User: Which surface does this nanobody cover on its target, a winged helix-turn-helix domain-containing protein from Micrococcales?

Target: MPNWEGFMIPTLRVLDDGIVRHWREFQPLVADAARLTETQKQEMLPSGSQVKYENRIGWAVSFLTNVGALSRPKRGHYTITDAGRQLISLFPGGVRERDIRRAPGWLRGVR

Starting nanobody: QVQLQESGGGLVQAGGSLRLSCVASGRISFDSAMVWFRQAPGKERKFVAAIFLFSERYAESVKGRFTISRDNAKNTVHLQMNSLKPEDTAVYYCHSENEIRREYYWGKGTQVTVSS

Folding the sequences together gives this model.
Amino acid sequence: MPNWEGFMIPTLRVLDDGIVRHWREFQPLVADAARLTETQKQEMLPSGSQVKYENRIGWAVSFLTNVGALSRPKRGHYTITDAGRQLISLFPGGVRERDIRRAPGWLRGVR
Amino acid sequence: QVQLQESGGGLVQAGGSLRLSCVASGRISFDSAMVWFRQAPGKERKFVAAIFLFSERYAESVKGRFTISRDNAKNTVHLQMNSLKPEDTAVYYCHSENEIRREYYWGKGTQVTVSS
């Protein structure tokens, strides 16, 4: 099971068509893009508070929105930005928070 | 540093209602998960309800009876508890977590006692 960072590129790829989607709609698509097994999809956080993969995708979506790789046109709906597509191009095998923090200029189109 | 304070607990007859509140002393960001747990005497803390982004989740034992809600403007989370049963008797804890900022806060708890 990937950590929340491991869901960043799969999330961007699922939204790469540029269509505005509700996060409950694309959430299972991200799980499939990350190749989660049916057992992993059933796994809960230790507290039992949330389904683990849903929680981790939620953190990835929150972070990607905060750094401008996703936009949120309305409550619960997301679409990819040009910065998000640049992340896919630069980190096709996966990206971490540290990688994004080290290159903040690319988010604003600065060389 | 954030401090969480629960209120609204007390003694109530079975079938009654209570509304718990959890007020934060500092600002909790919208992307934090807010969770209610409960702990009966001699038992482990158990999940009751959570609100994260635009989703609510409930333990099976409370579905249809309890409702979690969040007021970000007032830094407050609520738990509306209807159709209370003696098995709902516990200390109820408010919990805040943010995995990105690695921030985790617990309240001190509020006692709920449901008499038959």
């Amino acid at each position: 099971m990937p950590n929340w960072e491991g869901f960043m590129i799969p999330t961007l790829r699922v939204l790469d068509d540029g269509i505005v989607r509700h996060w409950r709609e694309f959430q299972p698509l991200v799980a499939d893009a990350a190749r989660l097994t049916e057992t992993q999809k059933q796994e809960m956080l230790p507290s039992g508070s949330q389904v683990k993969y849903e929680n981790r995708i939620g953190w990835a979506v929150s972070f990607l929105t905060n750094v401008g790789a996703l936009s949120r046109p309305k409550r619960g709906h997301y679409t990819i930005t040009d910065a998000g597509r640049q992340l896919i191009s630069l980190f096709p095998g996966g990206v971490r928070e540290r990688d994004i923090r080290r290159a903040p200029g690319w988010l604003r189109g600065v060389r | 540093q954030v401090q969480l304070q629960e209120s609204g607990g007390g003694l109530v007859q079975a079938g009654g209602s209570l509304r718990l509140s959890c007020v934060a002393s500092g600002r909790i960001s919208f992307d934090s998960a807010m969770v209610w747990f409960r702990q009966a005497p001699g038992k482990e803390r158990k999940f009751v309800a959570a609100i994260f982004l635009f989703s609510e989740r409930y333990a099976e034992s409370v579905k249809g009876r309890f409702t979690i809600s969040r007021d970000n403007a007032k830094n407050t989370v609520h738990l509306q508890m209807n159709s209370l049963k003696p098995e709902d008797t516990a200390v109820y804890y408010c919990h805040s977590e943010n995995e990105i900022r690695r921030e985790y806060y617990w309240g001190k708890g509020t006692q709920v006692t449901v008499s038959s």

Advisor: It covers a helical face around target G58, W59 and S62, the neighbouring loop from S47 to Q50, and flanking residues including W4 and W23. Numbering runs sequentially along each chain, with no antibody scheme. All structures and binding outcomes here are predicted, not measured.

User: Would D31L in the binder make it bind better or worse?

Advisor: Worse, by prediction. In CDR1, D31 hydrogen-bonds to target S62. Leucine's side chain cannot make that bond, which may be why the design has no reliable binding position.

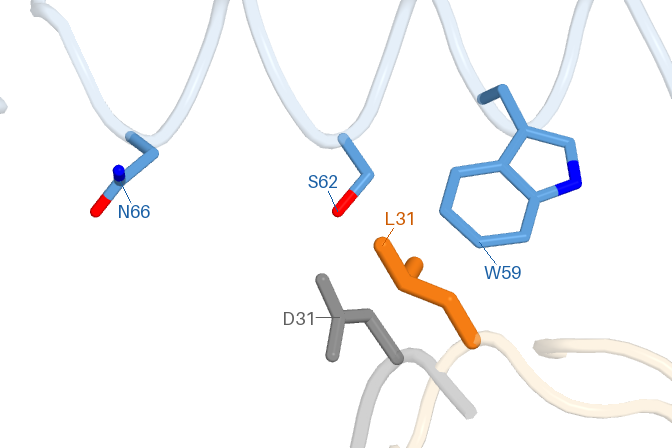
D31L near target W59, S62 and N66, with the old side chain gray, the new one orange and target residues blue. Dashes in these pictures mark polar contacts in a single prediction; a bond that most other predictions lack is treated as absent in the text.

User: What's the effect of D31T/F52W/R57L?

Advisor: Negative, as modelled. Besides changing D31, this alters CDR2, where F52 lies against target Q50, N55, G58 and W59, and R57 hydrogen-bonds to the backbone of target S49. Tryptophan may crowd the helix, and leucine lacks arginine's donors, but the design's placement is uncertain and no single swap can be blamed.

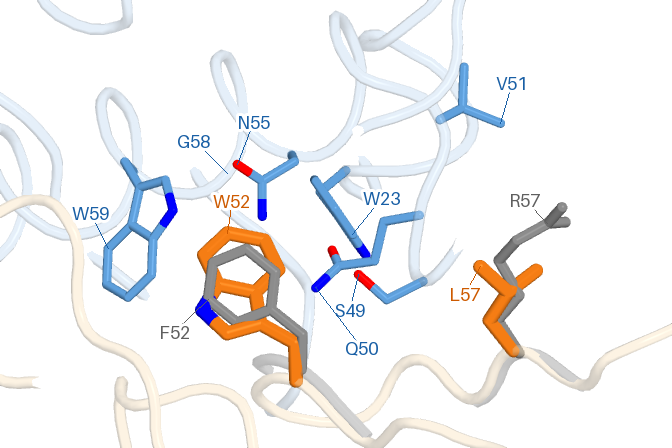
F52W/R57L overlaid on the parent's pose, near target S49, Q50, N55 and W59.

User: Does E97K make the binder stick better?

Advisor: No, predicted binding is worse. Binder E97, in CDR3, only grazes target L45, Q50, N55 and W59, and with lysine no clear docking emerges. A longer, positive side chain may fit poorly here, though such light contacts explain little.

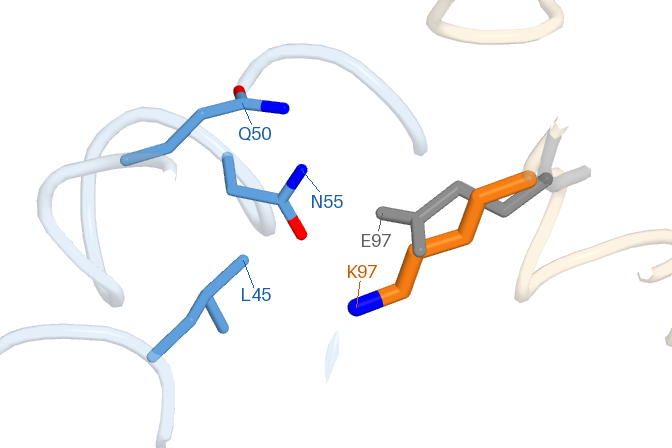
E97K overlaid on the parent's pose, beside target L45, Q50 and N55.

User: Is D31T/E97N/N98Q/I100L better or worse than the parent sequence?

Advisor: Worse in the prediction, so the starting sequence remains the parent. In CDR3, N98 rests on target W59, and I100 sits among target W4, W59 and F63. Even these mild changes of shape could disturb the fit against the rings, but the design has no dependable pose, and the swaps at 31 and 97 could equally be responsible.

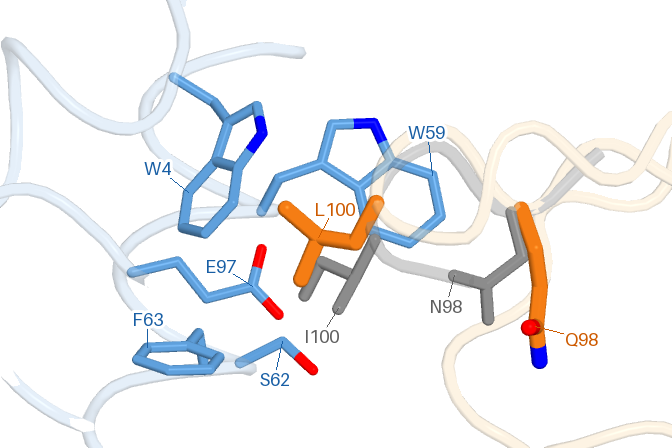
N98Q/I100L overlaid on the parent's pose, with target W4, W59, S62 and F63.

User: What does I100P do to binding?

Advisor: Positive, with a large predicted gain, and this becomes the parent sequence. Proline keeps target W4 and W59 while giving up F63. Binder E97 gains hydrogen bonds to target S47 and S49, although some packing on that loop disappears and binder R101 approaches the like-charged target R101. Proline plausibly stiffens CDR3 in a useful shape while offering its ring to the tryptophans.

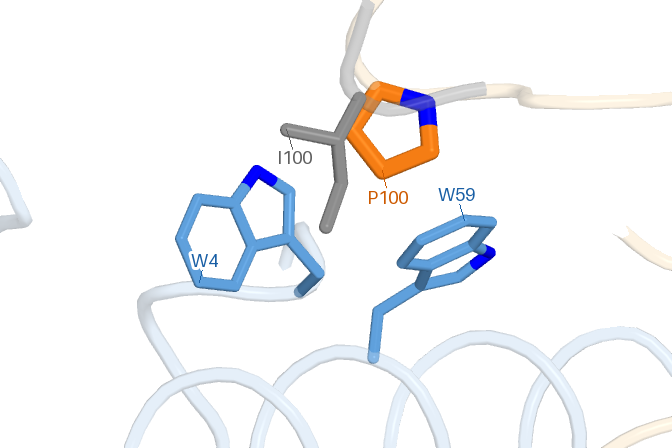
I100P beside target W4 and W59, with the old binder overlaid on the new pose.

User: Does S32D/A33T/S55G improve binding?

Advisor: Yes, it is predicted to, and all three swaps carry forward. In CDR1, A33 only brushes target Q50, whereas threonine hydrogen-bonds to it. Position 32 still skims target W59, and G55 gives up serine's bond to target W23. Binder F54 settles against target W23, G58 and V61 as binder F52 loses its helix contacts. The new hydroxyl and a more flexible CDR2 may both help, but neither is isolated.

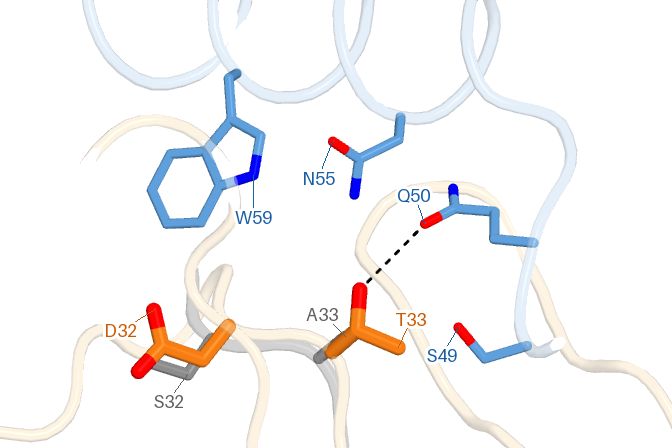
S32D/A33T with target S49, Q50, N55 and W59.

User: Would E56D bind better or worse than that parent?

Advisor: Better, as computed, so D56 stays. Neither acid at this CDR2 position makes lasting contact with the target, so the contacts do not explain the gain.

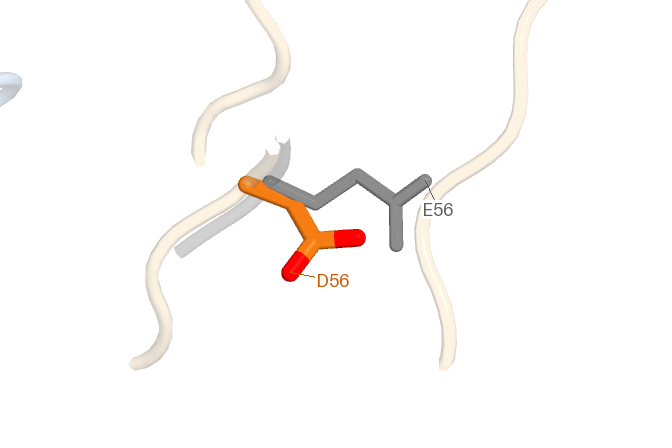
E56D, with no target residue close enough to draw.

User: What's the effect of F30D/D31I/G55T?

Advisor: Negative, by prediction. I31 still lies against target W59 and S62 but loses aspartate's hydrogen bond to S62. Position 30 stays off the interface, and 55 stays marginal. The binder shifts, and its F54 trades target W23 and G58 for R75. The lost bond is a plausible cause, consistent with D31L.

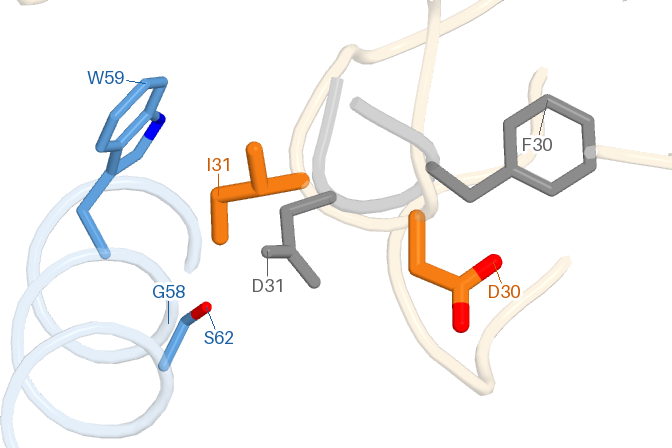
F30D/D31I with target G58, W59 and S62.

User: Does A50S/F52Y/G55M/E97A give a tighter binder?

Advisor: No, predicted binding is far worse, with no credible docking. In the parent, binder A50 and F52 touch target S49 and Q50 respectively, while binder E97 hydrogen-bonds to S47 and S49. Alanine cannot supply those bonds, and the larger CDR2 side chains may add crowding.

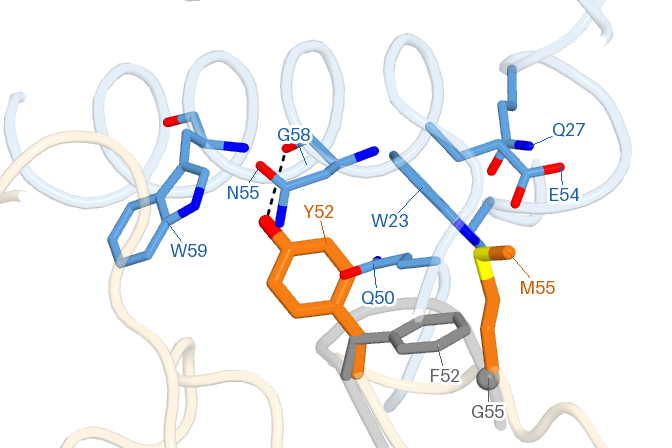
F52Y/G55M near target W23, Q50, N55 and W59.

User: How does F30S/L53M/E97Q/E103R compare with the parent sequence?

Advisor: Better in the model, and it becomes the new parent. In CDR2, L53 touches only target G58, while flexible methionine also reaches W59 and S62. Q97 preserves the bonds to target S47 and S49, suggesting that they need no charge. Binder F52 regains target N55 and G58, and positions 30 and 103 stay clear of the target. Broader helix coverage may explain the gain, though the credit cannot be divided.

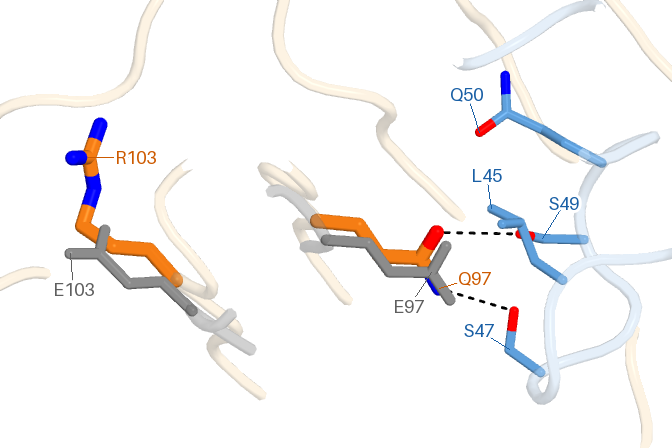
E97Q/E103R with target L45, S47, S49 and Q50.

User: A verdict on V35L/N98D/E99D/R101S?

Advisor: Negative, and the predicted loss is large. Binder V35, N98 and E99 normally meet target S49, W59 and L45 respectively. Serine at 101 removes the repulsion with target R101, but also a salt bridge to target E97. That loss, extra bulk at 35 or a charge beside W59 could each matter, as the design cannot be placed reliably.

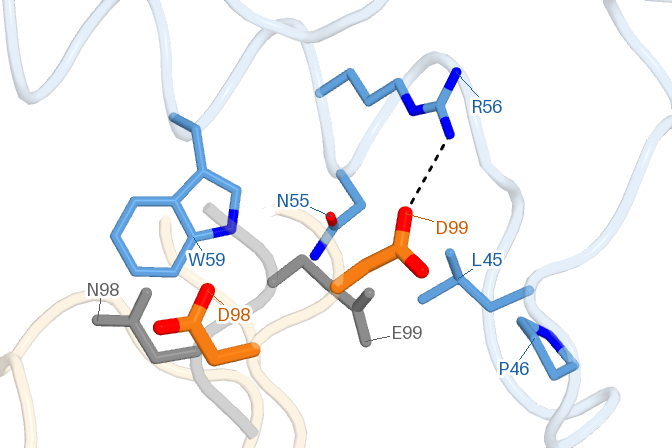
N98D/E99D near target L45, N55, R56 and W59.

User: Does M53Y/F54Y/N98V/P100F help the binder hold on?

Advisor: No, it is expected to bind far worse, and its position is unresolved. The parent's F54 nestles among target W23, I57, G58, V61 and Y78, while M53, N98 and P100 surround target W59. Larger aromatics may overfill these spaces, and any stiffening from proline is lost.

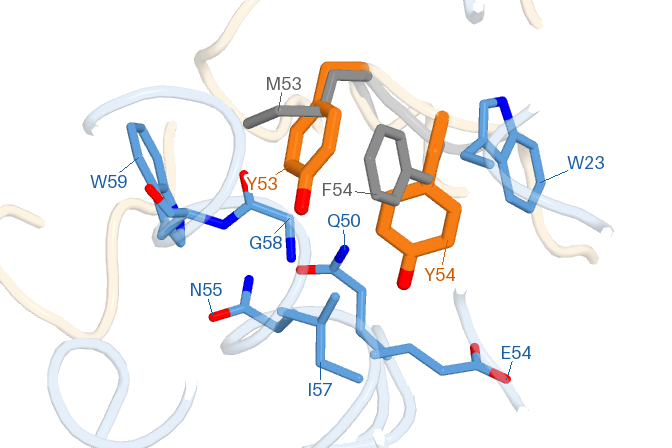
M53Y/F54Y overlaid on the parent's pose, near target W23, I57, G58 and W59.

User: Would R57Y bind better or worse?

Advisor: Far worse, as modelled. Binder R57 now hydrogen-bonds to the backbone of target G48. Tyrosine instead leans on target Q50, and binder T33 loses its bond and packing there. Arginine's reach and donors seem to suit this loop, whereas the ring may disturb Q50.

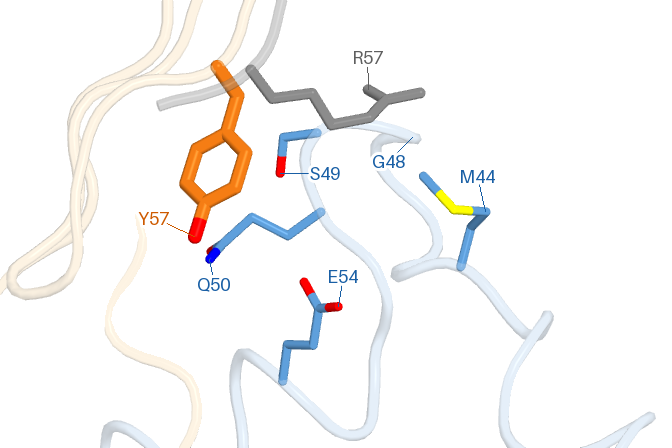
R57Y with target M44, G48, S49, Q50 and E54.

User: Briefly, what's the effect of D31Y/R57K/E99D?

Advisor: Strongly negative in the prediction, with no settled pose. The swaps alter the binder's bonds to target S62 and G48 and its packing on L45. Tyrosine may be too bulky, while lysine and aspartate keep their predecessors' charges but may fall short of their partners.

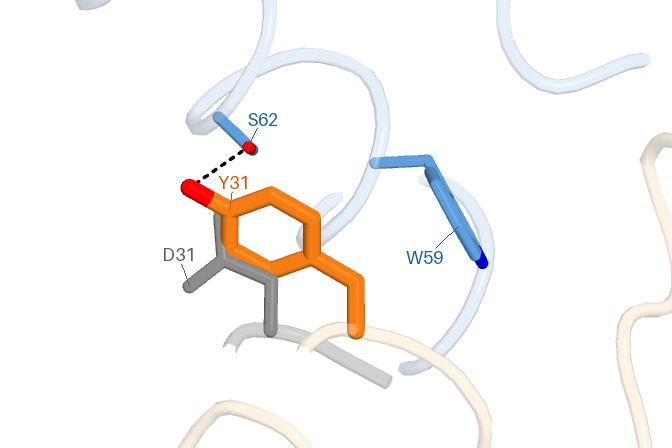
D31Y beside target W59 and S62.

User: Does I28T/T33R/G55S/Q97E strengthen binding?

Advisor: No, computed binding is far worse. R33 hydrogen-bonds to target S49 and Q50, and S55 to target R24. However, binder E97 lacks glutamine's bonds to S47 and S49, and binder D31, V35 and F52 lose packing. Position 28 stays off the target. Since glutamate makes those bonds in earlier parents, the bulky arginine may be displacing it.

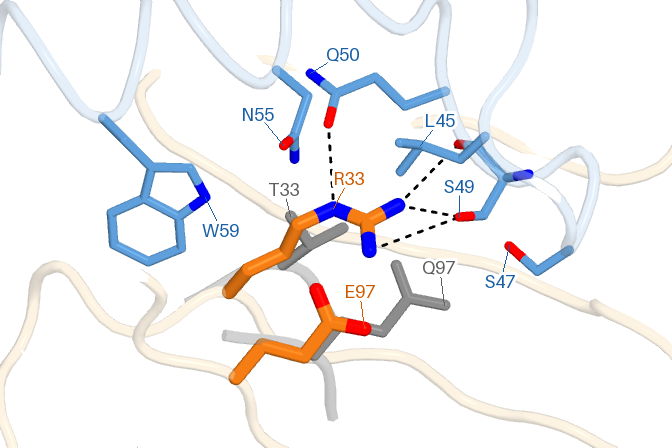
T33R/Q97E near target S47, S49, Q50 and W59.

User: Is N98Y better or worse than the parent sequence?

Advisor: Far worse, by prediction. Tyrosine keeps asparagine's contact with target W59 and adds a hydrogen bond to S62. Binder D31 gains a salt bridge to target R72 but leaves W59, and binder T33 loses target Q50. The larger ring apparently rearranges the interface at a cost the new bonds do not repay.

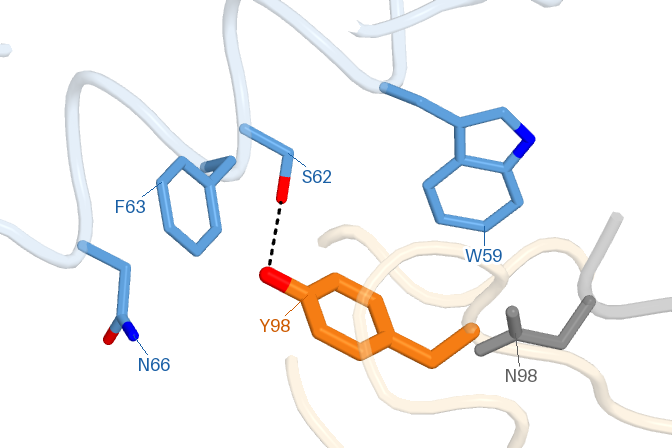
N98Y with target W59, S62, F63 and N66.

User: What does A50G do?

Advisor: Negative, as computed. Alanine's methyl rests on target S49, and glycine loses that contact. Binder F37 and F52 now touch S49, and R57 pairs with target E54, but binder T33 again loses Q50. The methyl may act as a spacer that keeps the target loop aligned.

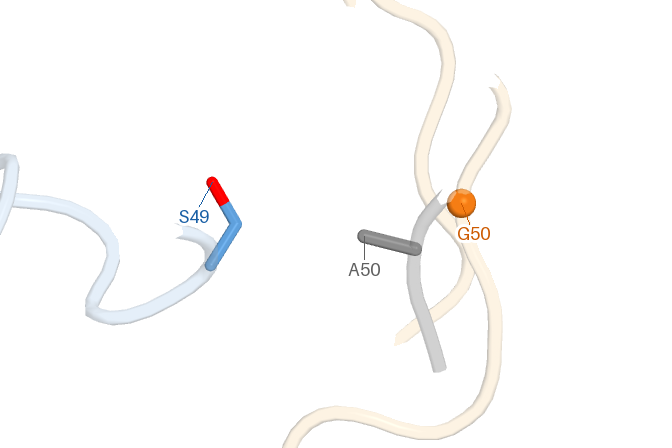
A50G beside target S49.

User: Does I28T make the nanobody stick better?

Advisor: No, predicted binding is far worse. Neither side chain at this CDR1 position steadily touches the target, yet binder T33 loses packing on Q50, and binder F52 on N55 and G58. Direct contacts do not explain this, though isoleucine may support CDR1's shape. The same swap could therefore contribute to the I28T/T33R/G55S/Q97E result.

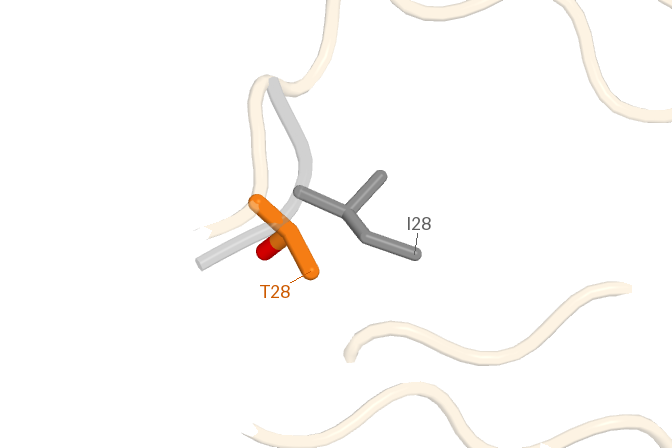
I28T, with no target residue near enough to show.

User: Which design is best overall, and what does this target want?

Advisor: The best carries F30S/S32D/A33T/L53M/S55G/E56D/E97Q/I100P/E103R. It is predicted to bind far better than the start, with a confidently modelled interface.

Its sequence: QVQLQESGGGLVQAGGSLRLSCVASGRISSDDTMVWFRQAPGKERKFVAAIFMFGDRYAESVKGRFTISRDNAKNTVHLQMNSLKPEDTAVYYCHSQNEPRRRYYWGKGTQVTVSS

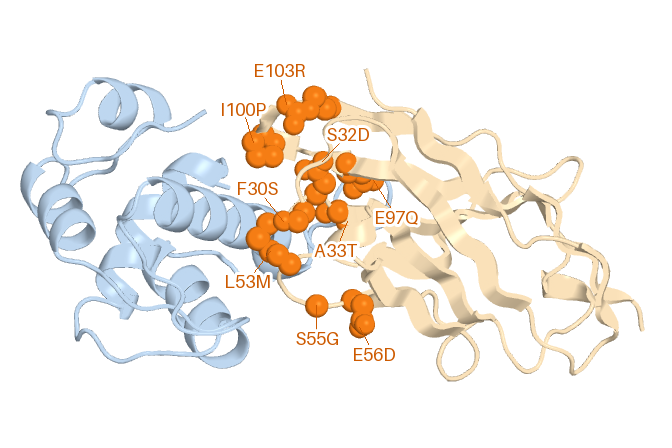
The whole final complex, with the target pale blue, the binder pale orange and side chains that differ from the start as orange spheres.

On the target's helical face, the predictions favor close, compact packing: binder P100 against W4 and W59, F52 and M53 over G58 and W59, and F54 in the hydrophobic patch around W23 and V61. They also favor small polar residues nearby, with binder D31 bonding to S62 and N98 resting on W59.

On the target loop, they favor hydrogen-bonding partners: binder T33 for Q50, R57 for the G48 backbone, and Q97 or E97 for S47 and S49, with little A50 against S49. Away from the interface, they prefer binder I28 and D56. Proline at 100 is the clearest single gain, while T33, M53 and Q97 have support only in combination.

The predictions argue against leucine at binder position 31, lysine at 97, tyrosine at 57 or 98, glycine at 50 and threonine at 28, and more broadly against new contacts that come at the expense of the existing bonds to the target loop.